# Designing a minibinder for a bacterial Ig-like domain

The target is a bacterial Ig-like domain-containing protein from Clostridiaceae.

Target sequence: MRKMTSVFIVLLLSIAFTGCKNESYVSDLEINNVHGVSISEVTLLEDKLNFNLVNESDQRIYFGADIRLERKRFGKWYKVDKANRAEFPAPLYDLSPESKEEYSWPLDFWENMKNGDYRLIKEIYITEYNELFKREEPGDELYYIVREFELKQ

Starting binder sequence: VSEELLRKFRIVLEALGKKRGIKDDPGFRAALEAFMREAARLDDEEDAFRLFRNYPAQILAYARAQ

Here is the predicted structure of the unmutated complex.
Amino acid sequence: MRKMTSVFIVLLLSIAFTGCKNESYVSDLEINNVHGVSISEVTLLEDKLNFNLVNESDQRIYFGADIRLERKRFGKWYKVDKANRAEFPAPLYDLSPESKEEYSWPLDFWENMKNGDYRLIKEIYITEYNELFKREEPGDELYYIVREFELKQ
Amino acid sequence: VSEELLRKFRIVLEALGKKRGIKDDPGFRAALEAFMREAARLDDEEDAFRLFRNYPAQILAYARAQ
């Protein structure tokens, strides 16, 4: 059994507030920029969203496997649920300066993907020198890299 | 890995827990001790750092859910 029970318990408690479903789906993210880090133009090919995470900065970045999706409705951004309960592996990947990471995600990974305006969100960390370890390690500040696109099926 | 590296990992993770206000949370304490056990079984220092990098991301996700 995995030793992540307490994280799950906290997450489950924060989800248990069923009386506010519509408001709980409204995004509360404060988007912050990292100069030189972007998501490329999103294209739809064979029912897959294709895009790159592009690091044109002079810093190494770190990120997990997950990608968030939000849909714009009535001037607000709404979270889009994933279609299954698949858990992502826990490893943290990295991307050196002047590099890119390619993505191709099936649309059916998410629920209720209708035509409309969306944004992709990738959570990243940037490298920082750690005085205790005397080496470069991921920092503890979370950054959100965002790309808006229109879905036309 | 060495006891010295393990002490440094603990120092950083304890400081993160304090910074996020979850130092005394049972879930945080369990995750910290689980990391320490797994890191202690690794011979390669770089493998321990790879494992270490995964735990701060999980802890920060837990803190945001507070």
């Amino acid at each position: 059994m995995r030793k992540m029970t307490s994280v799950f318990i906290v997450l489950l408690l924060s989800i248990a507030f069923t009386g506010c479903k519509n408001e709980s789906y409204v995004s509360d993210l404060e988007i912050n920029n990292v100069h030189g880090v972007s998501i490329s133009e999103v294209t739809l090919l064979e029912d897959k969203l294709n895009f790159n995470l592009v690091n044109e900065s002079d810093q190494r970045i770190y990120f997990g496997a997950d990608i968030r999706l939000e849909r714009k409705r009535f001037g607000k951004w709404y979270k889009v649920d994933k279609a299954n309960r698949a858990e992502f592996p826990a490893p943290l990947y990295d991307l050196s300066p002047e590099s890119k990471e390619e993505y191709s995600w099936p649309l059916d990974f998410w629920e209720n993907m209708k035509n409309g305006d969306y944004r992709l969100i990738k959570e990243i960390y940037i490298t920082e020198y750690n005085e205790l370890f005397k080496r470069e390690e991921p920092g503890d500040e979370l950054y959100y890299i965002v790309r808006e696109f229109e879905l036309k099926q | 890995v060495s006891e010295e590296l393990l002490r440094k990992f603990r120092i950083v993770l304890e400081a993160l827990g304090k910074k996020r206000g979850i130092k005394d949370d049972p879930g945080f304490r369990a995750a910290l001790e689980a990391f320490m056990r797994e890191a202690a079984r690794l011979d390669d220092e770089e493998d321990a750092f790879r494992l270490f990098r995964n735990y701060p991301a999980q802890i920060l996700a837990y803190a945001r859910a507070q």

All structures and binding effects described here are computed, not observed in experiments.

## Helix 1 and the facing target loops

Step 1. Can you tell whether Arg20Leu damages the binder's interface with the target?

Prediction: Yes, binding likely suffers. Arg20, in the binder's helix 1, hydrogen bonds to the backbone of the target's Asp140. A leucine side chain cannot do that, which may explain why the variant finds no reliable docking position. The starting design remains the current lead.

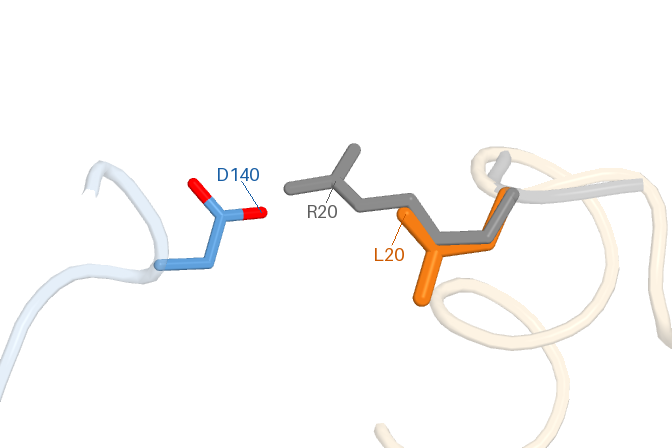
Arg20Leu overlaid on the earlier pose near Asp140, with the old side chain in gray, the new one in orange and target residues in blue. Dashes in these pictures mark polar contacts in a single prediction; the description keeps to bonds found in a majority of the models.

Step 2. In what direction, if any, would Val12Lys in helix 1 move binding?

Prediction: Upward. Valine touches only the target's Phe133. Lysine keeps that contact, reaches Leu132 and forms a salt bridge with Asp140, probably because its long carbon chain suits the nonpolar patch while its charged tip suits the acid. The binder resettles, and its Lys8 gains a hydrogen bond to the Leu132 backbone. This variant becomes the current lead.

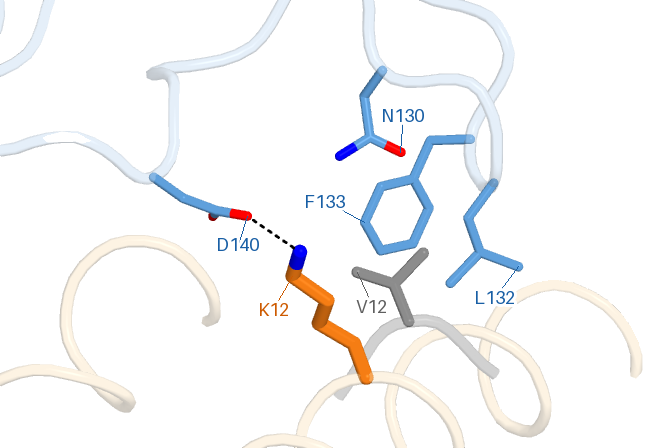
Val12Lys with the target's Asn130, Leu132, Phe133 and Asp140.

Step 3. Does Lys8Met make the binder less effective?

Prediction: Yes, far less effective. Lys8, in helix 1, lies against the target's Leu132 and Phe133 and donates the hydrogen bond just described. Methionine has similar reach but no amino group, and the modelled placement becomes uncertain. That bond may matter in this pose, and Lys8 stays.

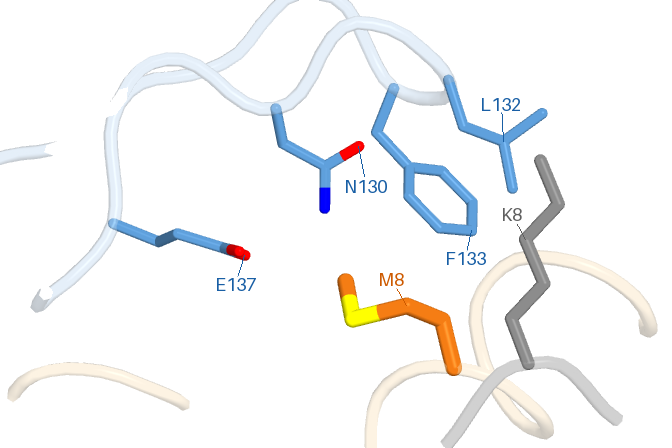
Lys8Met with the target's Asn130, Leu132, Phe133 and Glu137.

## Around the target's Phe133 and out to helix 2

Step 4. Is the Phe52Trp variant worse at binding than the current lead?

Prediction: Yes, much worse. Phe52, in the binder's helix 3, rests against the target's Phe133. With tryptophan, no dependable complex emerges. Several binder side chains surround Phe133, so the larger ring system may lack room. The mutation is dropped.

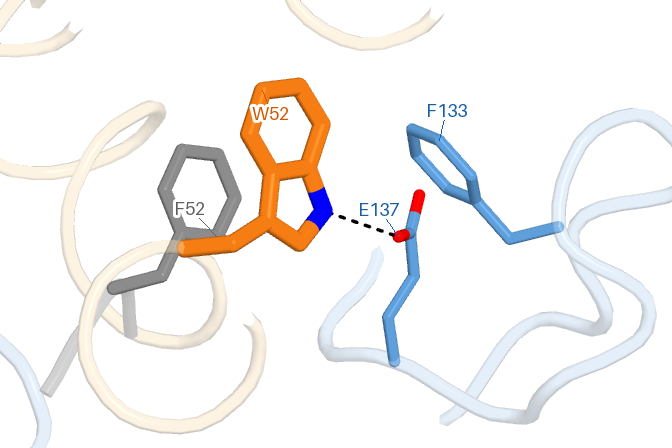
Phe52Trp with the target's Phe133 and Glu137.

Step 5. Would you say that Arg41Lys harms the interface?

Prediction: No, binding likely holds. Position 41 is in helix 2, where neither residue makes lasting contact with the target, and the swap preserves the positive charge. The current lead keeps Arg41.

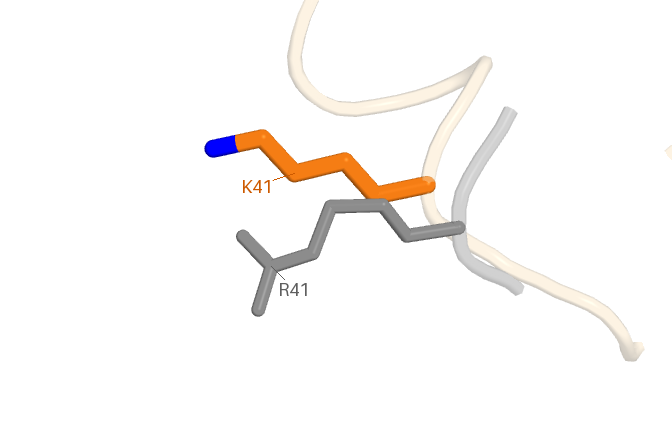
Arg41Lys, with no target residue near enough to draw.

Step 6. Which way, if at all, would Lys8Ile move binding?

Prediction: Sharply downward. Isoleucine is nonpolar, like the target's Leu132 and Phe133, yet this variant has no convincing binding arrangement. Like methionine, it cannot supply lysine's hydrogen bond to the Leu132 backbone, a plausible shared cause. It is discarded.

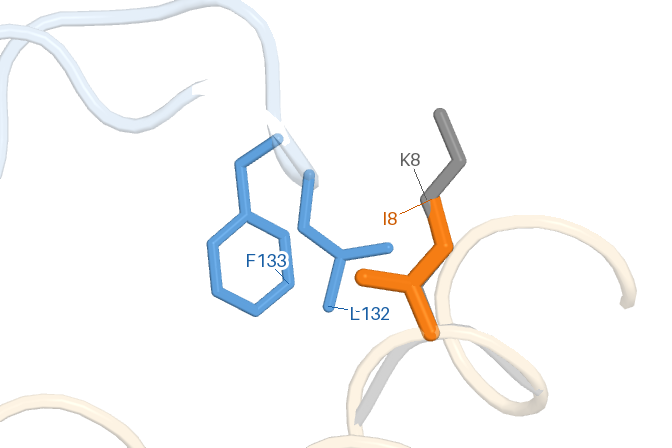
Lys8Ile overlaid on the earlier pose beside the target's Leu132 and Phe133.

Step 7. Does Lys8Glu leave the binder less effective?

Prediction: Yes, far less effective. Again the binder cannot be placed with any certainty. Glutamate cannot replace lysine as a hydrogen-bond donor, and it brings negative charge toward a target region that includes the acidic Glu137 and Asp140. Either could contribute, and the current lead is unchanged.

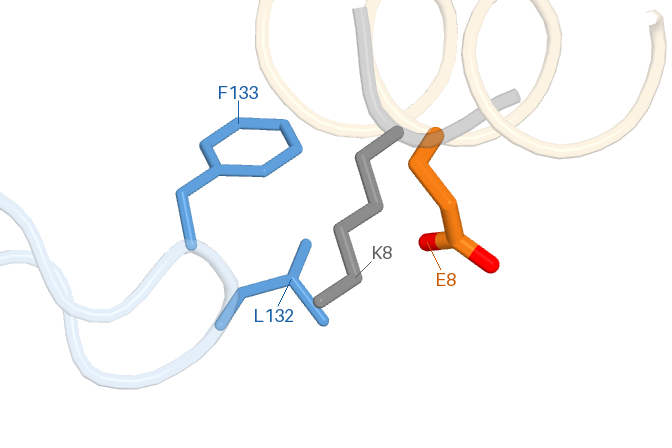
Lys8Glu with the target's Leu132 and Phe133.

## Helix 3 and its surroundings

Step 8. Does the Pro56Lys variant bind worse than the current lead?

Prediction: No, it binds far better. Proline at this helix 3 position has no persistent contact with the target. Lysine hydrogen bonds to the backbones of the target's Pro138 and Gly139 and forms a salt bridge with Asp140. Its amino group appears well matched to this loop, and removing proline may also steady the helix.

As the binder repositions, its Ala57 meets the target's Leu92, Leu60 meets Tyr125, and Arg20 regains its bond to the Asp140 backbone. Lys8 loses its bond to Leu132. This variant becomes the current lead, carrying both Val12Lys and Pro56Lys.

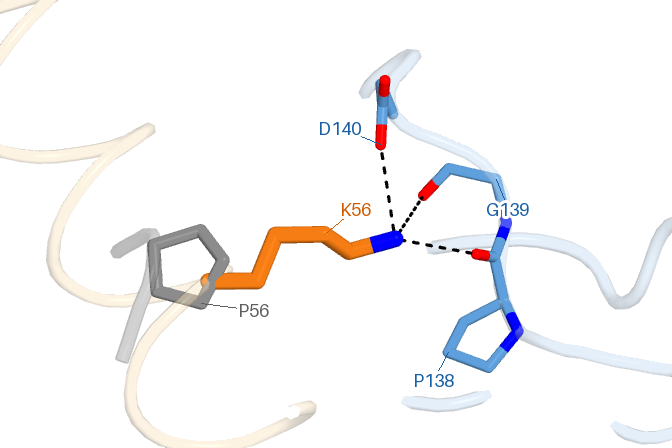
Pro56Lys with the target's Pro138, Gly139 and Asp140.

Step 9. Can you tell whether Lys8Glu, back in helix 1, damages the interface of this new lead?

Prediction: Yes, binding likely suffers badly. Glutamate touches the target's Leu132 and Phe133 as lysine does, but the binder moves. Its Lys12 loses the salt bridge to Asp140, Ile11 leaves Leu132, and Phe49 leaves Glu137. Gains elsewhere, including a bridge from the binder's Lys19 to Asp140, do not appear to compensate. Since Lys8 has no hydrogen bond to lose here, the negative charge is the likelier cause. Lys8 is retained.

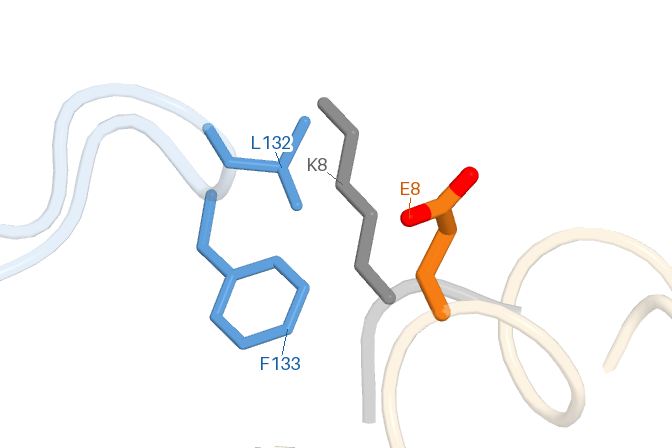
Lys8Glu in the Pro56Lys background, with the target's Leu132 and Phe133.

Step 10. In what direction, if any, would Gln66Arg move binding?

Prediction: Neither way; it stays about level. This residue forms the binder's tip beyond helix 3, and neither glutamine nor arginine engages the target consistently. The added charge seems to have no partner and is not adopted.

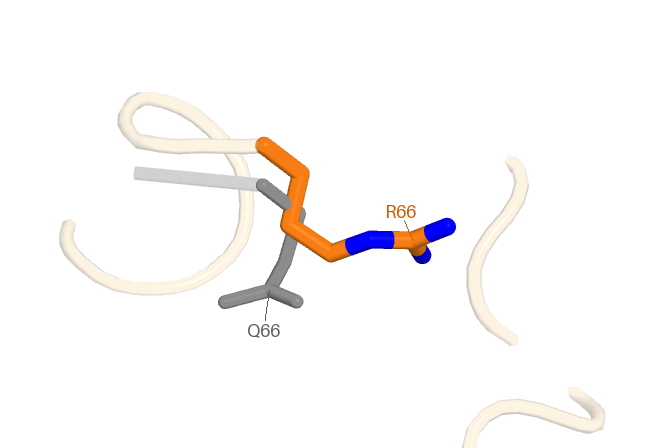
Gln66Arg, with no target residue near enough to draw.

Step 11. Does Leu60Ile render the binder less effective?

Prediction: No, about equally effective. Both side chains sit in helix 3 against the target's Tyr125 and Asp140, suggesting that either nonpolar shape fits. The binder's Arg64 comes near the target's like-charged Arg68, with no evident net cost. The current lead keeps leucine.

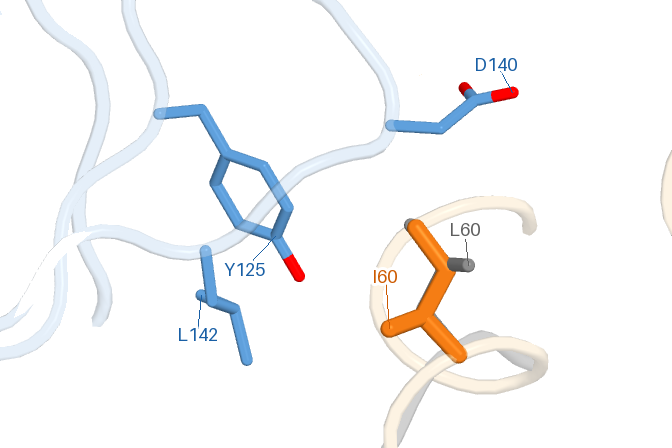
Leu60Ile with the target's Tyr125, Asp140 and Leu142.

Step 12. Is the Glu46Gln variant a poorer binder than the current lead?

Prediction: No, they are comparable. Glu46, in helix 3, forms a salt bridge with the target's Arg135, while neutral glutamine makes no regular contact. The bridge apparently adds little, perhaps because water competes for both charges. Glu46 stays.

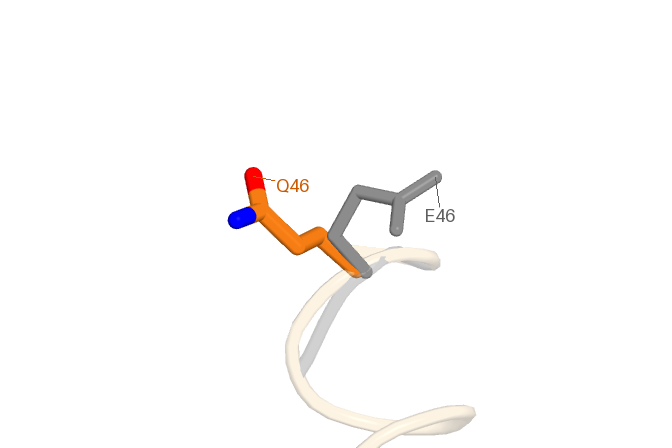
Glu46Gln, with the old binder overlaid on the new pose and no target residue near enough to draw.

Step 13. Would you expect Leu60Arg to damage the interface?

Prediction: Yes, binding likely suffers. Arginine keeps leucine's contact with the target's Tyr125 and adds a salt bridge to Asp140. However, the binder shifts, its Lys56 loses the backbone bonds to Pro138 and Gly139, and Arg20 loses its bond to Asp140. Lys8 and Lys12 regain contacts with the target's Leu132, while Arg64 nears the target's Arg68. Another positive group at Asp140 may displace better-placed ones, and the mutation is set aside.

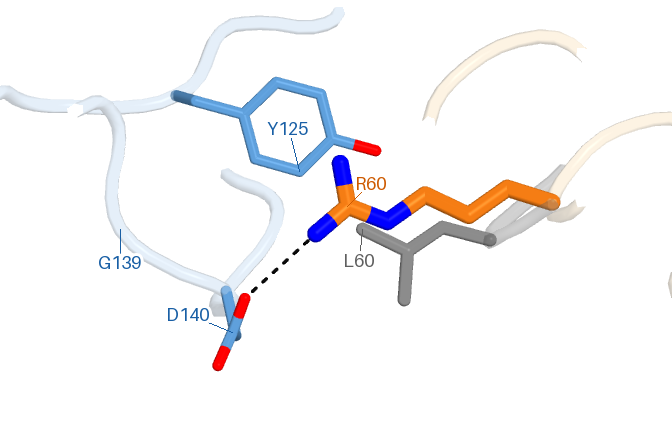
Leu60Arg with the target's Tyr125, Gly139 and Asp140.

Step 14. Which way, if at all, would Phe49Trp move binding?

Prediction: Steeply downward. Phe49, in helix 3, lies across the target's Phe133, Arg135 and Glu137, whereas tryptophan misses Glu137. In the altered pose, the binder's Leu5 leaves Phe133, Arg53 leaves Tyr62, and Lys56 loses its bond to Gly139. The bulkier ring probably disturbs a close fit, so Phe49 stays.

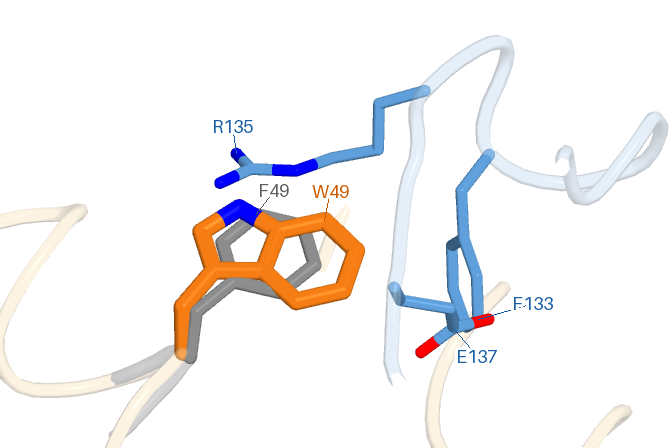
Phe49Trp with the target's Phe133, Arg135 and Glu137, the old binder overlaid on the new pose.

## The target-facing side of helix 1

Step 15. Does Phe9Val make the binder less effective?

Prediction: Yes, far less effective. Valine still touches the target's Phe133, but the binder rearranges. Its Lys8 and Lys12 come off Phe133, and Ile11 comes off Leu132. Leu5 and Lys12 reach Leu132 instead, and the binder's Glu45 pairs with the target's Arg135. The phenylalanine ring may be needed to seat helix 1, and the current lead keeps it.

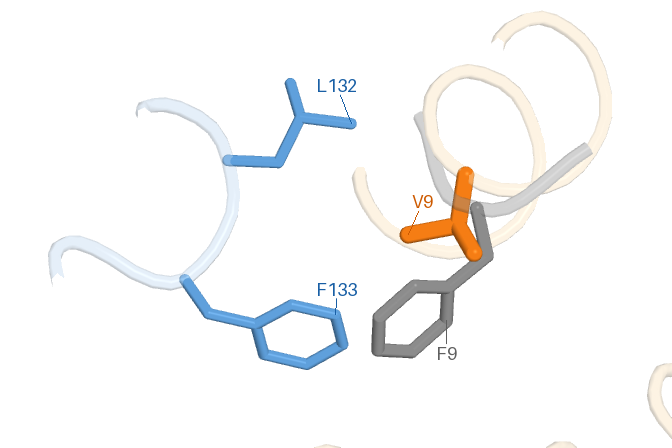
Phe9Val with the target's Leu132 and Phe133, the old binder overlaid on the new pose.

Step 16. Is the Lys8Leu variant worse at binding than the current lead?

Prediction: No, they are comparable. Leucine preserves lysine's contacts with the target's Leu132 and Phe133, so nonpolar contact seems sufficient here. Methionine and isoleucine were tried while Lys8 still made a hydrogen bond, so their results could reflect the earlier pose, their shapes, or both. Lys8 remains.

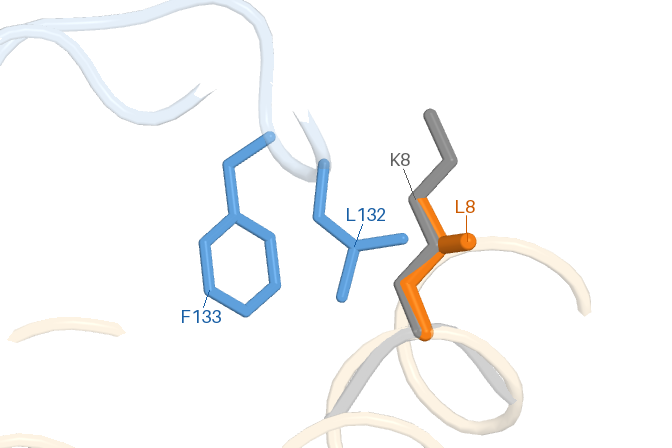
Lys8Leu with the target's Leu132 and Phe133.

Step 17. Can you tell whether Arg20Gln harms the interface?

Prediction: No, binding likely holds. Glutamine gives up arginine's hydrogen bond to the backbone of the target's Asp140 and forms no lasting substitute. Unlike the starting design in step 1, this lead also grips Asp140 through Lys12 and Lys56, which may make the bond dispensable. Polar glutamine might also suit the site better than leucine. Arg20 is kept.

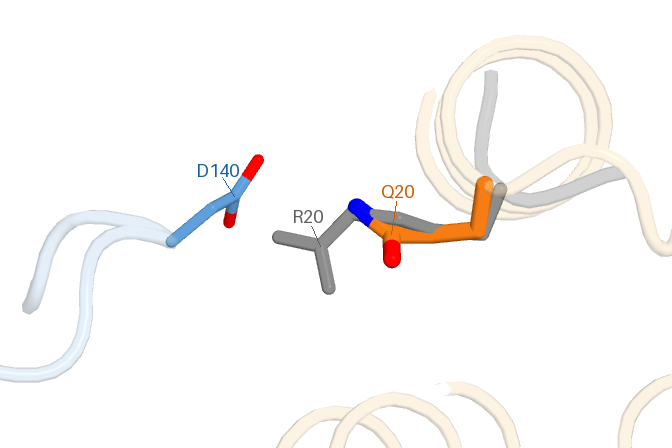
Arg20Gln with the target's Asp140.

Step 18. In what direction, if any, would Ile11Lys move binding?

Prediction: Neither way; it is about the same. Both residues touch the target's Leu132, and lysine's carbon chain can probably stand in for isoleucine. The current lead is unchanged.

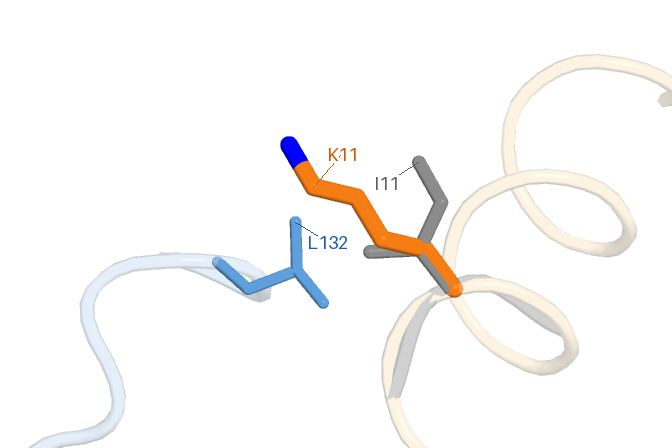
Ile11Lys with the target's Leu132, the old binder overlaid on the new pose.

## The whole interface

The best design overall comes from step 8 and carries Val12Lys and Pro56Lys. It is predicted to bind far better than the starting design, with a confidently modelled interface.

Final binder sequence: VSEELLRKFRIKLEALGKKRGIKDDPGFRAALEAFMREAARLDDEEDAFRLFRNYKAQILAYARAQ

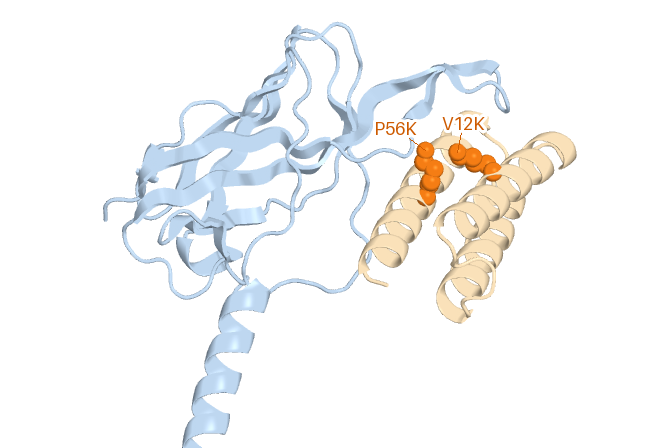
The final complex, with the target in pale blue, the binder in pale orange and the side chains that differ from the start as orange spheres.

The predictions favor a close-fitting enclosure for the target's Phe133, with phenylalanine at binder positions 9, 49 and 52. They also favor lysine at 12 and 56, both pairing with the target's Asp140, with Lys56 also bonding to the backbones of Pro138 and Gly139. Position 60, against the target's Tyr125, is best served by leucine or isoleucine among the residues tried. The binder's Arg53 and Asn54 extend the interface toward Glu137 and Leu92, though neither is tested by mutation.

With both lysines present, the predictions allow leucine at 8, lysine at 11 and glutamine at 20 or 46, each tried singly. They argue against tryptophan at 49 or 52, valine at 9, glutamate at 8 and arginine at 60. Methionine or isoleucine at 8 and leucine at 20 are also disfavored, at least in the earlier designs where they were tried.